The binder, an antibody Fv, covered a largely helical face of a bilaterian homeobox domain-containing protein, where lysines and arginines lay beside a small hydrophobic patch. All structures and binding outcomes here were computed, and none was checked by experiment.

Target sequence: MGRNQKRKRRHRTIFTEEQLEQLEATFEKTHYPDVMLREELALKVDLKEERVEVWFKNRRAKWRKQKREQQEATKRAAAAAAAASADRAMRDREEKARRKIARSKKSITETS

Starting antibody: VH: DVQLQESGPSLVKPSQTLSLTCSVTGDSKTILFWSWIRKFPGNRLEYMGYVLYDEFTDYNPSLKSRISITRDTSKNQYYLDLNSVTTEDTATYYCANEALRYWGQGTLVTVSA VL: DIVLTQSPATLSVTPGNSVSLSCRASQSIKNTLHWYQQKSHESPRLLIKFATKLLSGIPSRFSGSGSGTDFTLSINSVETEDFGMYFCQQDGSDPDTFGGGTKLEIK

Backbone model:
């Protein structure tokens, strides 16, 4: 029998799949269930209300982190776009300055 | 009941990494996540971050490039690593569960040359 | 970050009198505000969660009220063991933050 042990098999036995399904379904309806909804859900999934409360706090934290990461990605994309626009504006000014210098040199050589 | 205890060095030099361990003992009730909180001189508390039972982490943005919180479930231990410390990181460090009902006793870490 | 402003910073009281401690949030956090007591050389102790829910084992002289941005911890007839620091903490917005604390001391 070959040993094929995965490092992560031991860390997830706190909730059954059926419990998680019901908890997730409720989270889609509201991120902040009131005490009555938490007690109702706790009975339905056979968990203490305290555990339901902690699950929702964890789930909100995950959702909020996802939202922050999306917002930071949006800011980074906007900053990159602004930097690219500024770069193009600077290149345009440099090219214009080079043309002006070239035109001045042409004027000098044509002066007799 | 669940008991938490912090352990690690009480003195760390500037620029080093502060490493602390939170050991969990007591009843076999499963705790969903661990938080690290620190209390500065002057009674200011700062929530540092946490690790969940499924290894999801989230850190206070003020620390995000310097902090790592990890766990070893086979040992019932949770770890804080804080890189590149300065004297401003001198504080009492606590581990606590997410409900913040159970806290460790705290460990004072002084950062000094 | 949500700033929690606690007032007063220090409250001197004679045992037997009642007090109220204020915590104001910089923006609405609904009821995700929690109260802790920390005595000298002890770890914080959770007293009240979700603004009003008194934890089991905490004396009934403690109570909490408020929602949104304004929250109050009340202690009816302060006892000598109540002196120490009181902190509010919010977990409705990232990152979790704590108030600066109110020191309850003997007059």
């Amino acid at each position: 029998m070959g040993r094929n042990q995965k490092r992560k098999r031991r860390h997830r036995t706190i909730f059954t799949e059926e419990q998680l399904e019901q908890l997730e379904a409720t989270f889609e309806k509201t991120h902040y269930p009131d005490v009555m909804l938490r007690e109702e859900l706790a009975l339905k999934v056979d968990l203490k209300e305290e555990r339901v409360e902690v699950w929702f706090k964890n789930r909100r934290a995950k959702w909020r982190k996802q939202k922050r990461e999306q917002q930071e990605a949006t800011k980074r994309a906007a900053a990159a776009a602004a930097a690219a626009s500024a770069d193009r504006a600077m290149r345009d000014r440099e090219e214009k300055a080079r043309r002006k210098i070239a035109r001045s040199k042409k004027s000098i050589t044509e002066t007799s | 009941d669940v008991q938490l205890q912090e352990s690690g060095p009480s003195l760390v030099k500037p620029s080093q990494t502060l490493s602390l361990t939170c050991s969990v003992t007591g009843d076999s009730k499963t705790i969903l996540f661990w938080s690290w909180i620190r209390k500065f001189p002057g009674n200011r508390l700062e929530y540092m971050g946490y690790v969940l039972y499924d290894e999801f982490t989230d850190y206070n943005p003020s620390l995000k490039s310097r902090i790592s919180i990890t766990r070893d479930t086979s040992k019932n231990q949770y770890y804080l690593d804080l890189n590149s410390v300065t004297t401003e990181d001198t504080a009492t460090y606590y581990c606590a569960n997410e409900a913040l009902r159970y806290w460790g006793q705290g460990t004072l870490v002084t950062v000094s040359a | 970050d949500i700033v929690l402003t606690q007032s007063p910073a220090t409250l001197s009281v004679t045992p037997g009198n009642s007090v109220s401690l204020s915590c104001r949030a910089s923006q609405s956090i609904k009821n995700t505000l929690h109260w802790y007591q920390q005595k000298s050389h002890e770890s914080p102790r959770l007293l009240i969660k979700f603004a009003t829910k008194l934890l089991s084992g905490i004396p009934s002289r403690f109570s909490g009220s408020g929602s949104g941005t304004d929250f109050t911890l009340s202690i009816n007839s302060v006892e000598t063991e109540d002196f120490g620091m009181y902190f509010c903490q919010q977990d409705g917005s990232d990152p979790d933050t704590f108030g600066g604390g109110t020191k309850l001391e003997i007059k």

Antibody residues carry the prefix H: (heavy) or L: (light) and are numbered sequentially along each chain; target residues have no prefix. Each mutant was built on the running best, and its swaps were carried forward only if predicted binding improved.

The first mutant paired H:T30S with H:E98N. The threonine had made a backbone hydrogen bond to R51, while the glutamate had grazed V54. Predicted binding was essentially unchanged, so the starting design stayed. Serine only brushed R51 and asparagine E50, and contacts gained and lost elsewhere may have balanced out.

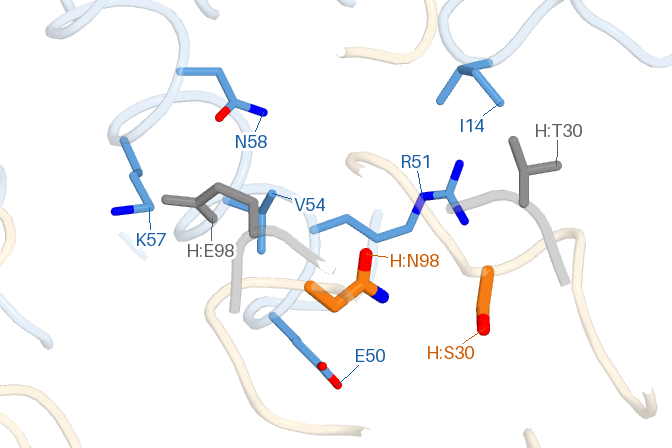
H:T30S and H:E98N near E50, R51 and V54, with old side chains gray, new ones orange and target residues blue. Here and below, any dashes link polar atoms that lie close in one sampled model; the text follows the consensus of the predictions, so the two can differ.

H:T30V replaced the same R51-bonded threonine on its own. This swap was predicted to improve binding and gave a new running best. Valine kept the backbone bond and packed against I14, probably because exchanging a hydroxyl for a methyl suited that hydrophobic neighbor.

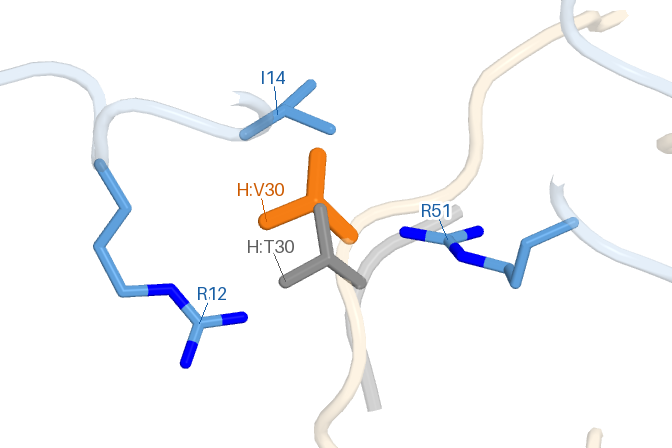
H:T30V beside R12, I14 and R51.

Next came H:L32Y, L:T32L and L:D91Y. The leucine had lain against I14, F15, R51 and V54, the threonine against Y32, and the aspartate had formed a salt bridge with K57. Together they were predicted to impair binding severely. No reliable pose emerged; crowding of the hydrophobic patch and loss of the charge pair were both plausible causes.

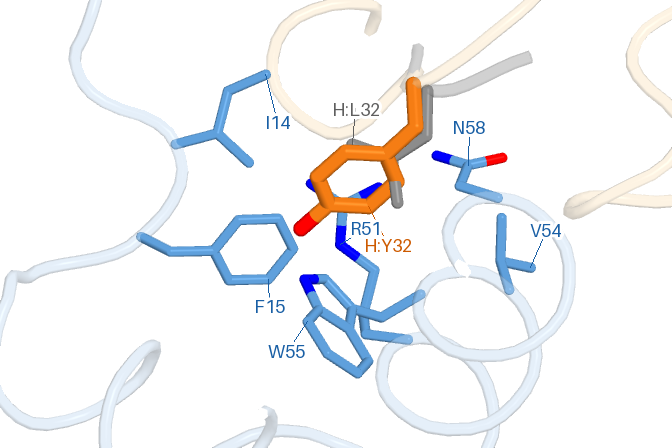
H:L32Y laid onto the earlier pose, near I14, F15 and V54.

H:F33W enlarged a ring that had packed against K57 and N58, while L:D91T and L:D96S removed acids that had, respectively, paired with and grazed K57. The predicted impairment was large. The complex could not be modelled confidently, perhaps because tryptophan was too bulky or K57 lacked acidic partners.

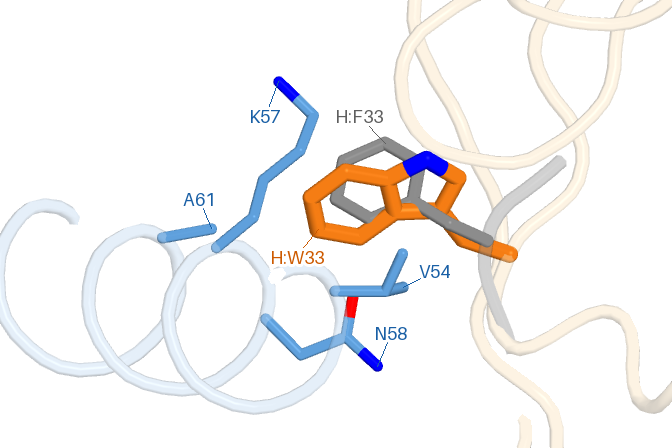
H:F33W laid onto the earlier pose, near K57 and N58.

H:F33L shrank that same side chain, and L:D94Q neutralized an aspartate bridging R64 and R68. This pair was predicted to impair binding greatly, leaving the pose uncertain. Glutamine cannot form salt bridges, a likely cost, although neither swap was tested alone.

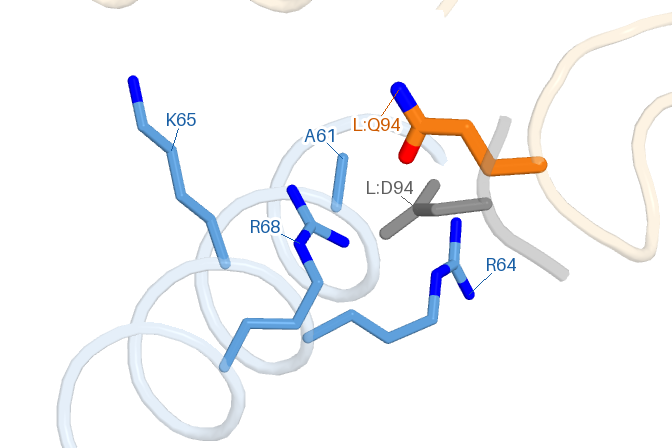
L:D94Q beside R64 and R68.

Another mutant combined H:L52G, H:F56L and L:K30L. The leucine had touched N58 and K62, the phenylalanine K62 and K65, and the lysine, faintly, Y32. Binding was predicted to improve, and all three joined the running best. H:L56 retained K62, L:L30 packed against Y32, and H:Y53 gained packing with W55 and N58 plus a hydrogen bond to W55. Glycine may have given that neighboring tyrosine room to settle.

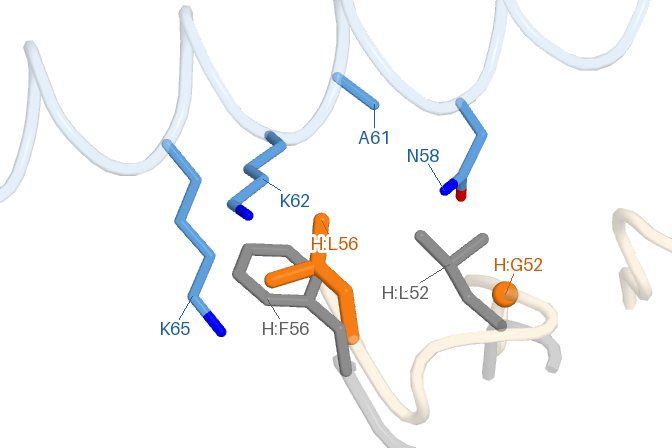
H:L52G and H:F56L near N58, K62 and K65.

H:L56Y, H:A99D and L:G92H altered a leucine on K62, an alanine on K57 and a glycine skimming Y32 and R64. The trio was predicted to impair binding sharply. With no dependable pose, the cause remained open; burying an aspartate near E50 and E53 was one possibility.

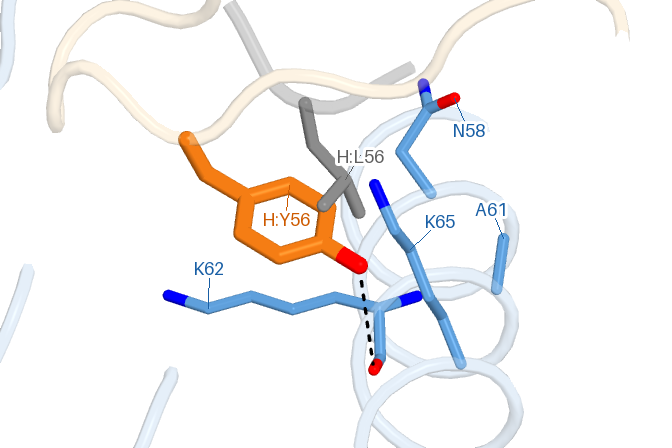
H:L56Y near A61, K62 and K65.

H:F33Y added just a hydroxyl to the ring against K57 and N58. It was predicted to impair binding severely, and no convincing complex formed in the model. The site probably lacked either room or a hydrogen-bond partner for the hydroxyl.

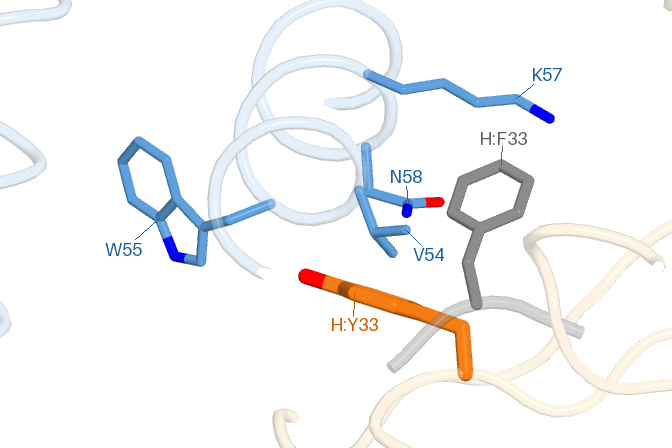
H:F33Y among V54, K57 and N58.

H:A99L was then combined with L:N31K and L:G92F. The alanine had rested on K57, the asparagine had no steady contact, and the glycine had skimmed Y32 and R64. This mutant was predicted to impair binding. Leucine reached E50, E53 and V54, and phenylalanine packed against Y32, but lysine found no partner. H:Y50 lost A61 and H:Y53 lost W55, which may have outweighed the gains.

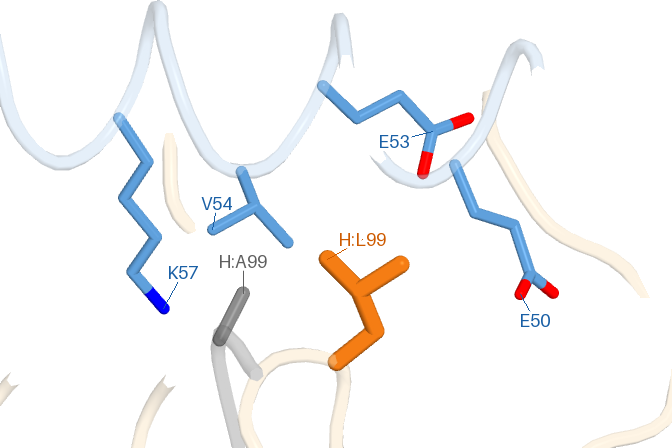
H:A99L near E50, E53, V54 and K57.

H:A99L was also tried alone, again replacing the alanine on K57. Here the predicted impairment was large. Leucine made the same new contacts, while H:V30 lost its bond to R51 and H:L32 left F15. In this background, the extra bulk apparently disturbed the first heavy-chain loop.

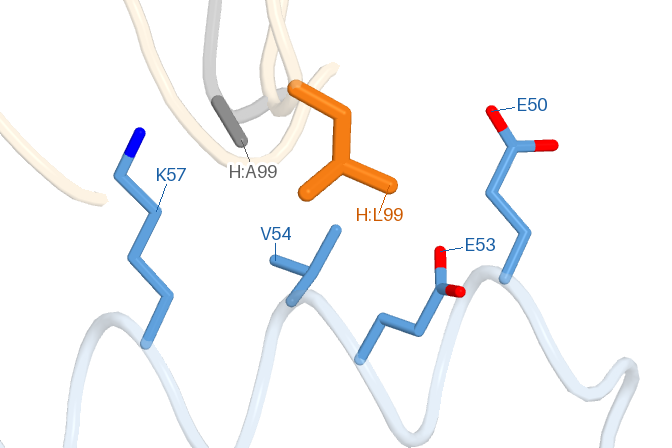
The single swap H:A99L beside E50, E53, V54 and K57.

H:G52Q restored a side chain where glycine had scarcely reached N58. It was predicted to impair binding heavily, with no trustworthy pose. Leucine had fitted here earlier, so glutamine's polarity, or tighter space once the loop had settled, may have been responsible.

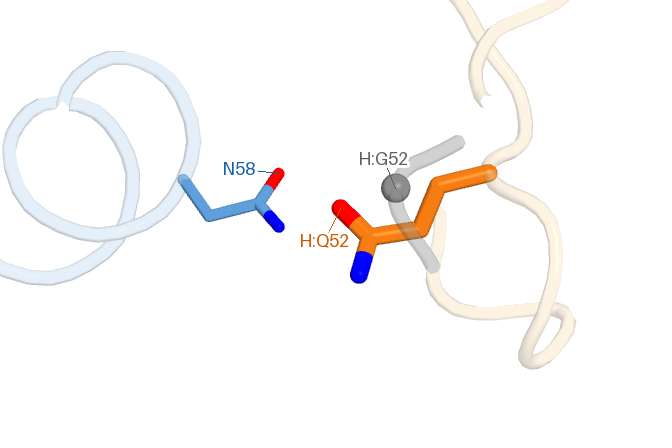
H:G52Q beside N58.

H:D58E and L:D94E lengthened two acids. The first had touched K65 and paired with R68; the second had paired with R64 and R68. Though conservative, the swaps were predicted to impair binding greatly. Both glutamates still formed salt bridges, H:E58 now with R64, but H:Y53 lost W55 and N58. The added length possibly shifted the antibody on the helix.

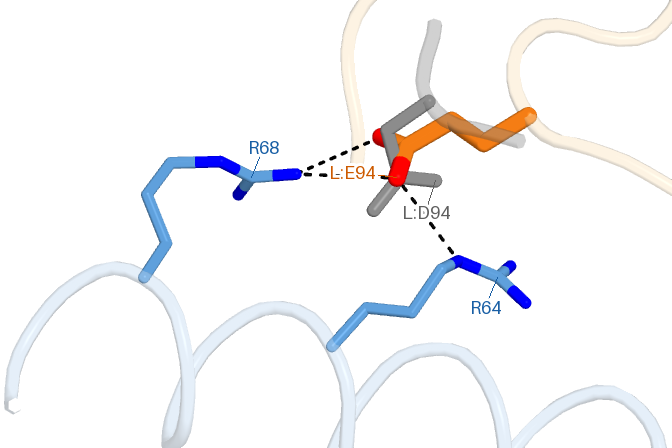
L:D94E beside R64 and R68.

H:Y50N exchanged a ring lying on A61 for a short amide. A severe impairment was predicted, and the antibody could not be placed reliably. Asparagine was probably too small to fill the space the ring had occupied.

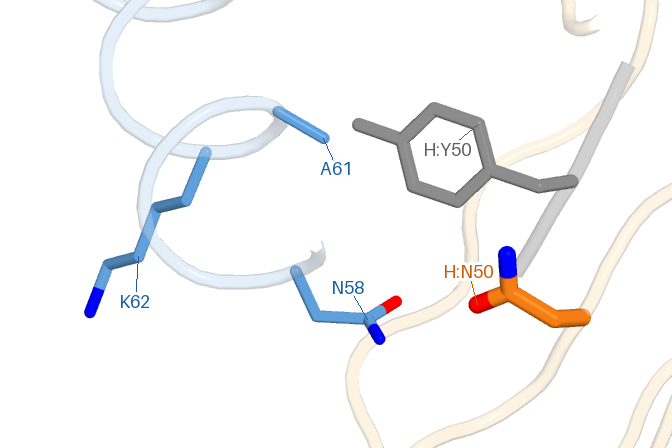
H:Y50N near N58, A61 and K62.

H:F33L returned alongside L:T32M and L:G92F. The old phenylalanine had touched K57 and N58, the threonine Y32, and the glycine, lightly, Y32 and R64. The combination was predicted to improve binding and became the running best. H:L33 added V54 to its contacts, both light-chain residues packed against Y32, and L:F92 made backbone hydrogen bonds to Y32 and R64. H:Y50 also bonded to N58. Fuller packing likely helped, though no single swap could be credited.

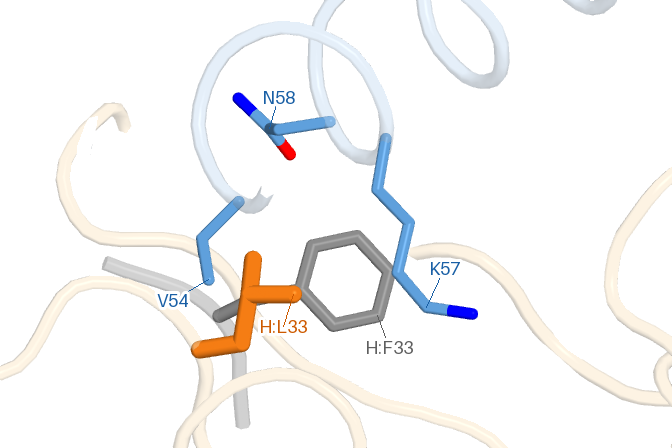
H:F33L among V54, K57 and N58.

H:L33I substituted an isomer for the leucine on V54, K57 and N58. It was predicted to impair binding markedly. Isoleucine touched the same residues, and only the packing of H:A99 against K57 disappeared, so the contacts did not explain so large an effect.

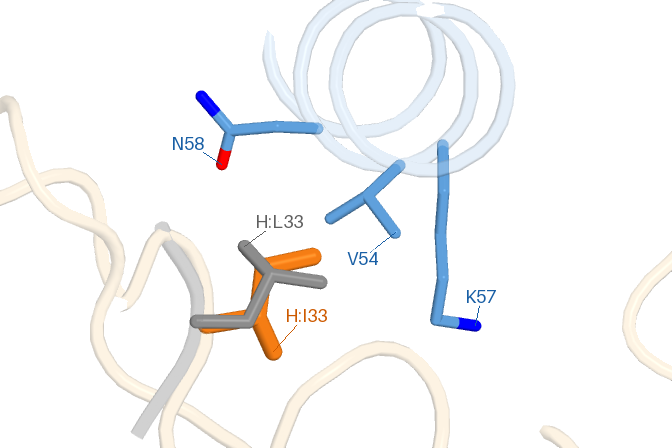
H:L33I among V54, K57 and N58.

H:Y53R replaced the tyrosine against I14, F15 and W55, while L:F92Y modified the residue engaging Y32 and R64. The two were predicted to impair binding drastically. No pose was dependable; putting a positive charge on the hydrophobic patch of an already basic target was a likely problem.

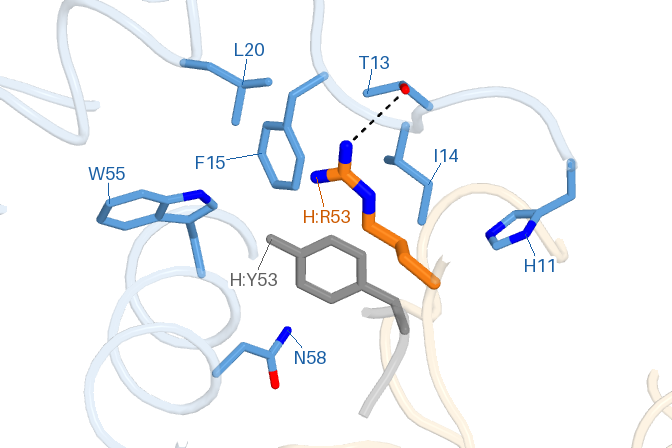
H:Y53R near I14, F15 and W55.

H:L32D changed a leucine on F15, R51 and V54, and H:A99L again changed the alanine on K57. This pairing was predicted to improve binding, and both swaps were kept. Aspartate only grazed R51 and V54, H:I31 picked up I14 and F15, and H:L99 packed against E53, V54 and K57. Rearrangement of the first heavy-chain loop may have accommodated the previously unfavorable leucine, although swaps adopted in between, including H:F33L, could also have mattered.

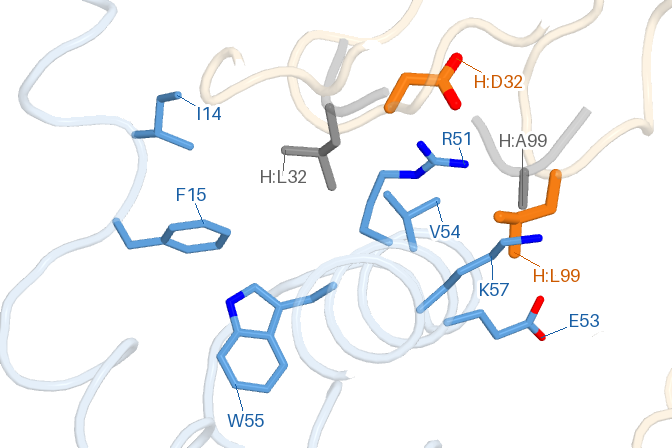
H:L32D and H:A99L near F15, R51, V54 and K57.

That mutant was the overall best, predicted to bind far better than the starting antibody.

Final sequence: VH: DVQLQESGPSLVKPSQTLSLTCSVTGDSKVIDLWSWIRKFPGNRLEYMGYVGYDELTDYNPSLKSRISITRDTSKNQYYLDLNSVTTEDTATYYCANELLRYWGQGTLVTVSA VL: DIVLTQSPATLSVTPGNSVSLSCRASQSILNMLHWYQQKSHESPRLLIKFATKLLSGIPSRFSGSGSGTDFTLSINSVETEDFGMYFCQQDFSDPDTFGGGTKLEIK

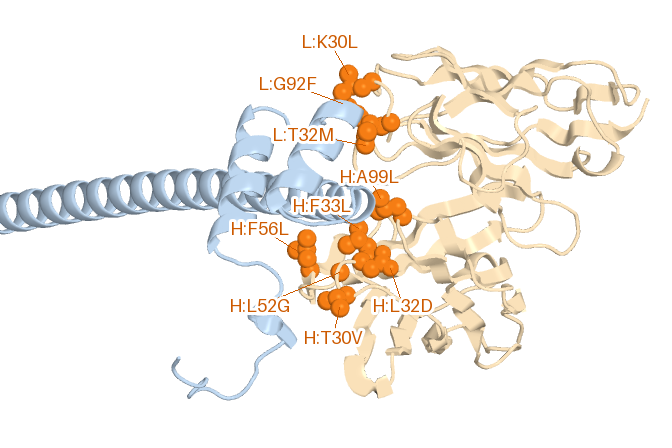
The final complex, with the target pale blue, the binder pale orange and changed side chains as orange spheres.

For this target, the predictions favored a hydrophobic center edged with acids. H:I31 and aromatic H:Y53 covered I14, F15 and V54, while leucines H:L33 and H:L99 lay against V54 and K57, and H:L56 against A61, K62 and K65. H:Y50 offered N58 a hydrogen bond, and nonpolar L:L30, L:M32 and L:F92 surrounded Y32. Among the acids, H:E98 met R51, H:D54 met K62, L:D91 and L:D96 met K57, and L:D94 met R64.

The predictions disfavored tyrosine or isoleucine at H:33, asparagine at H:50 and glutamine in place of H:G52. Mutants that removed or lengthened salt-bridging aspartates, or put arginine at H:53, also fared poorly, though always with several swaps at once. Leucine at H:99 was favored only after its surroundings had changed, so bulk there was best judged together with the first heavy-chain loop.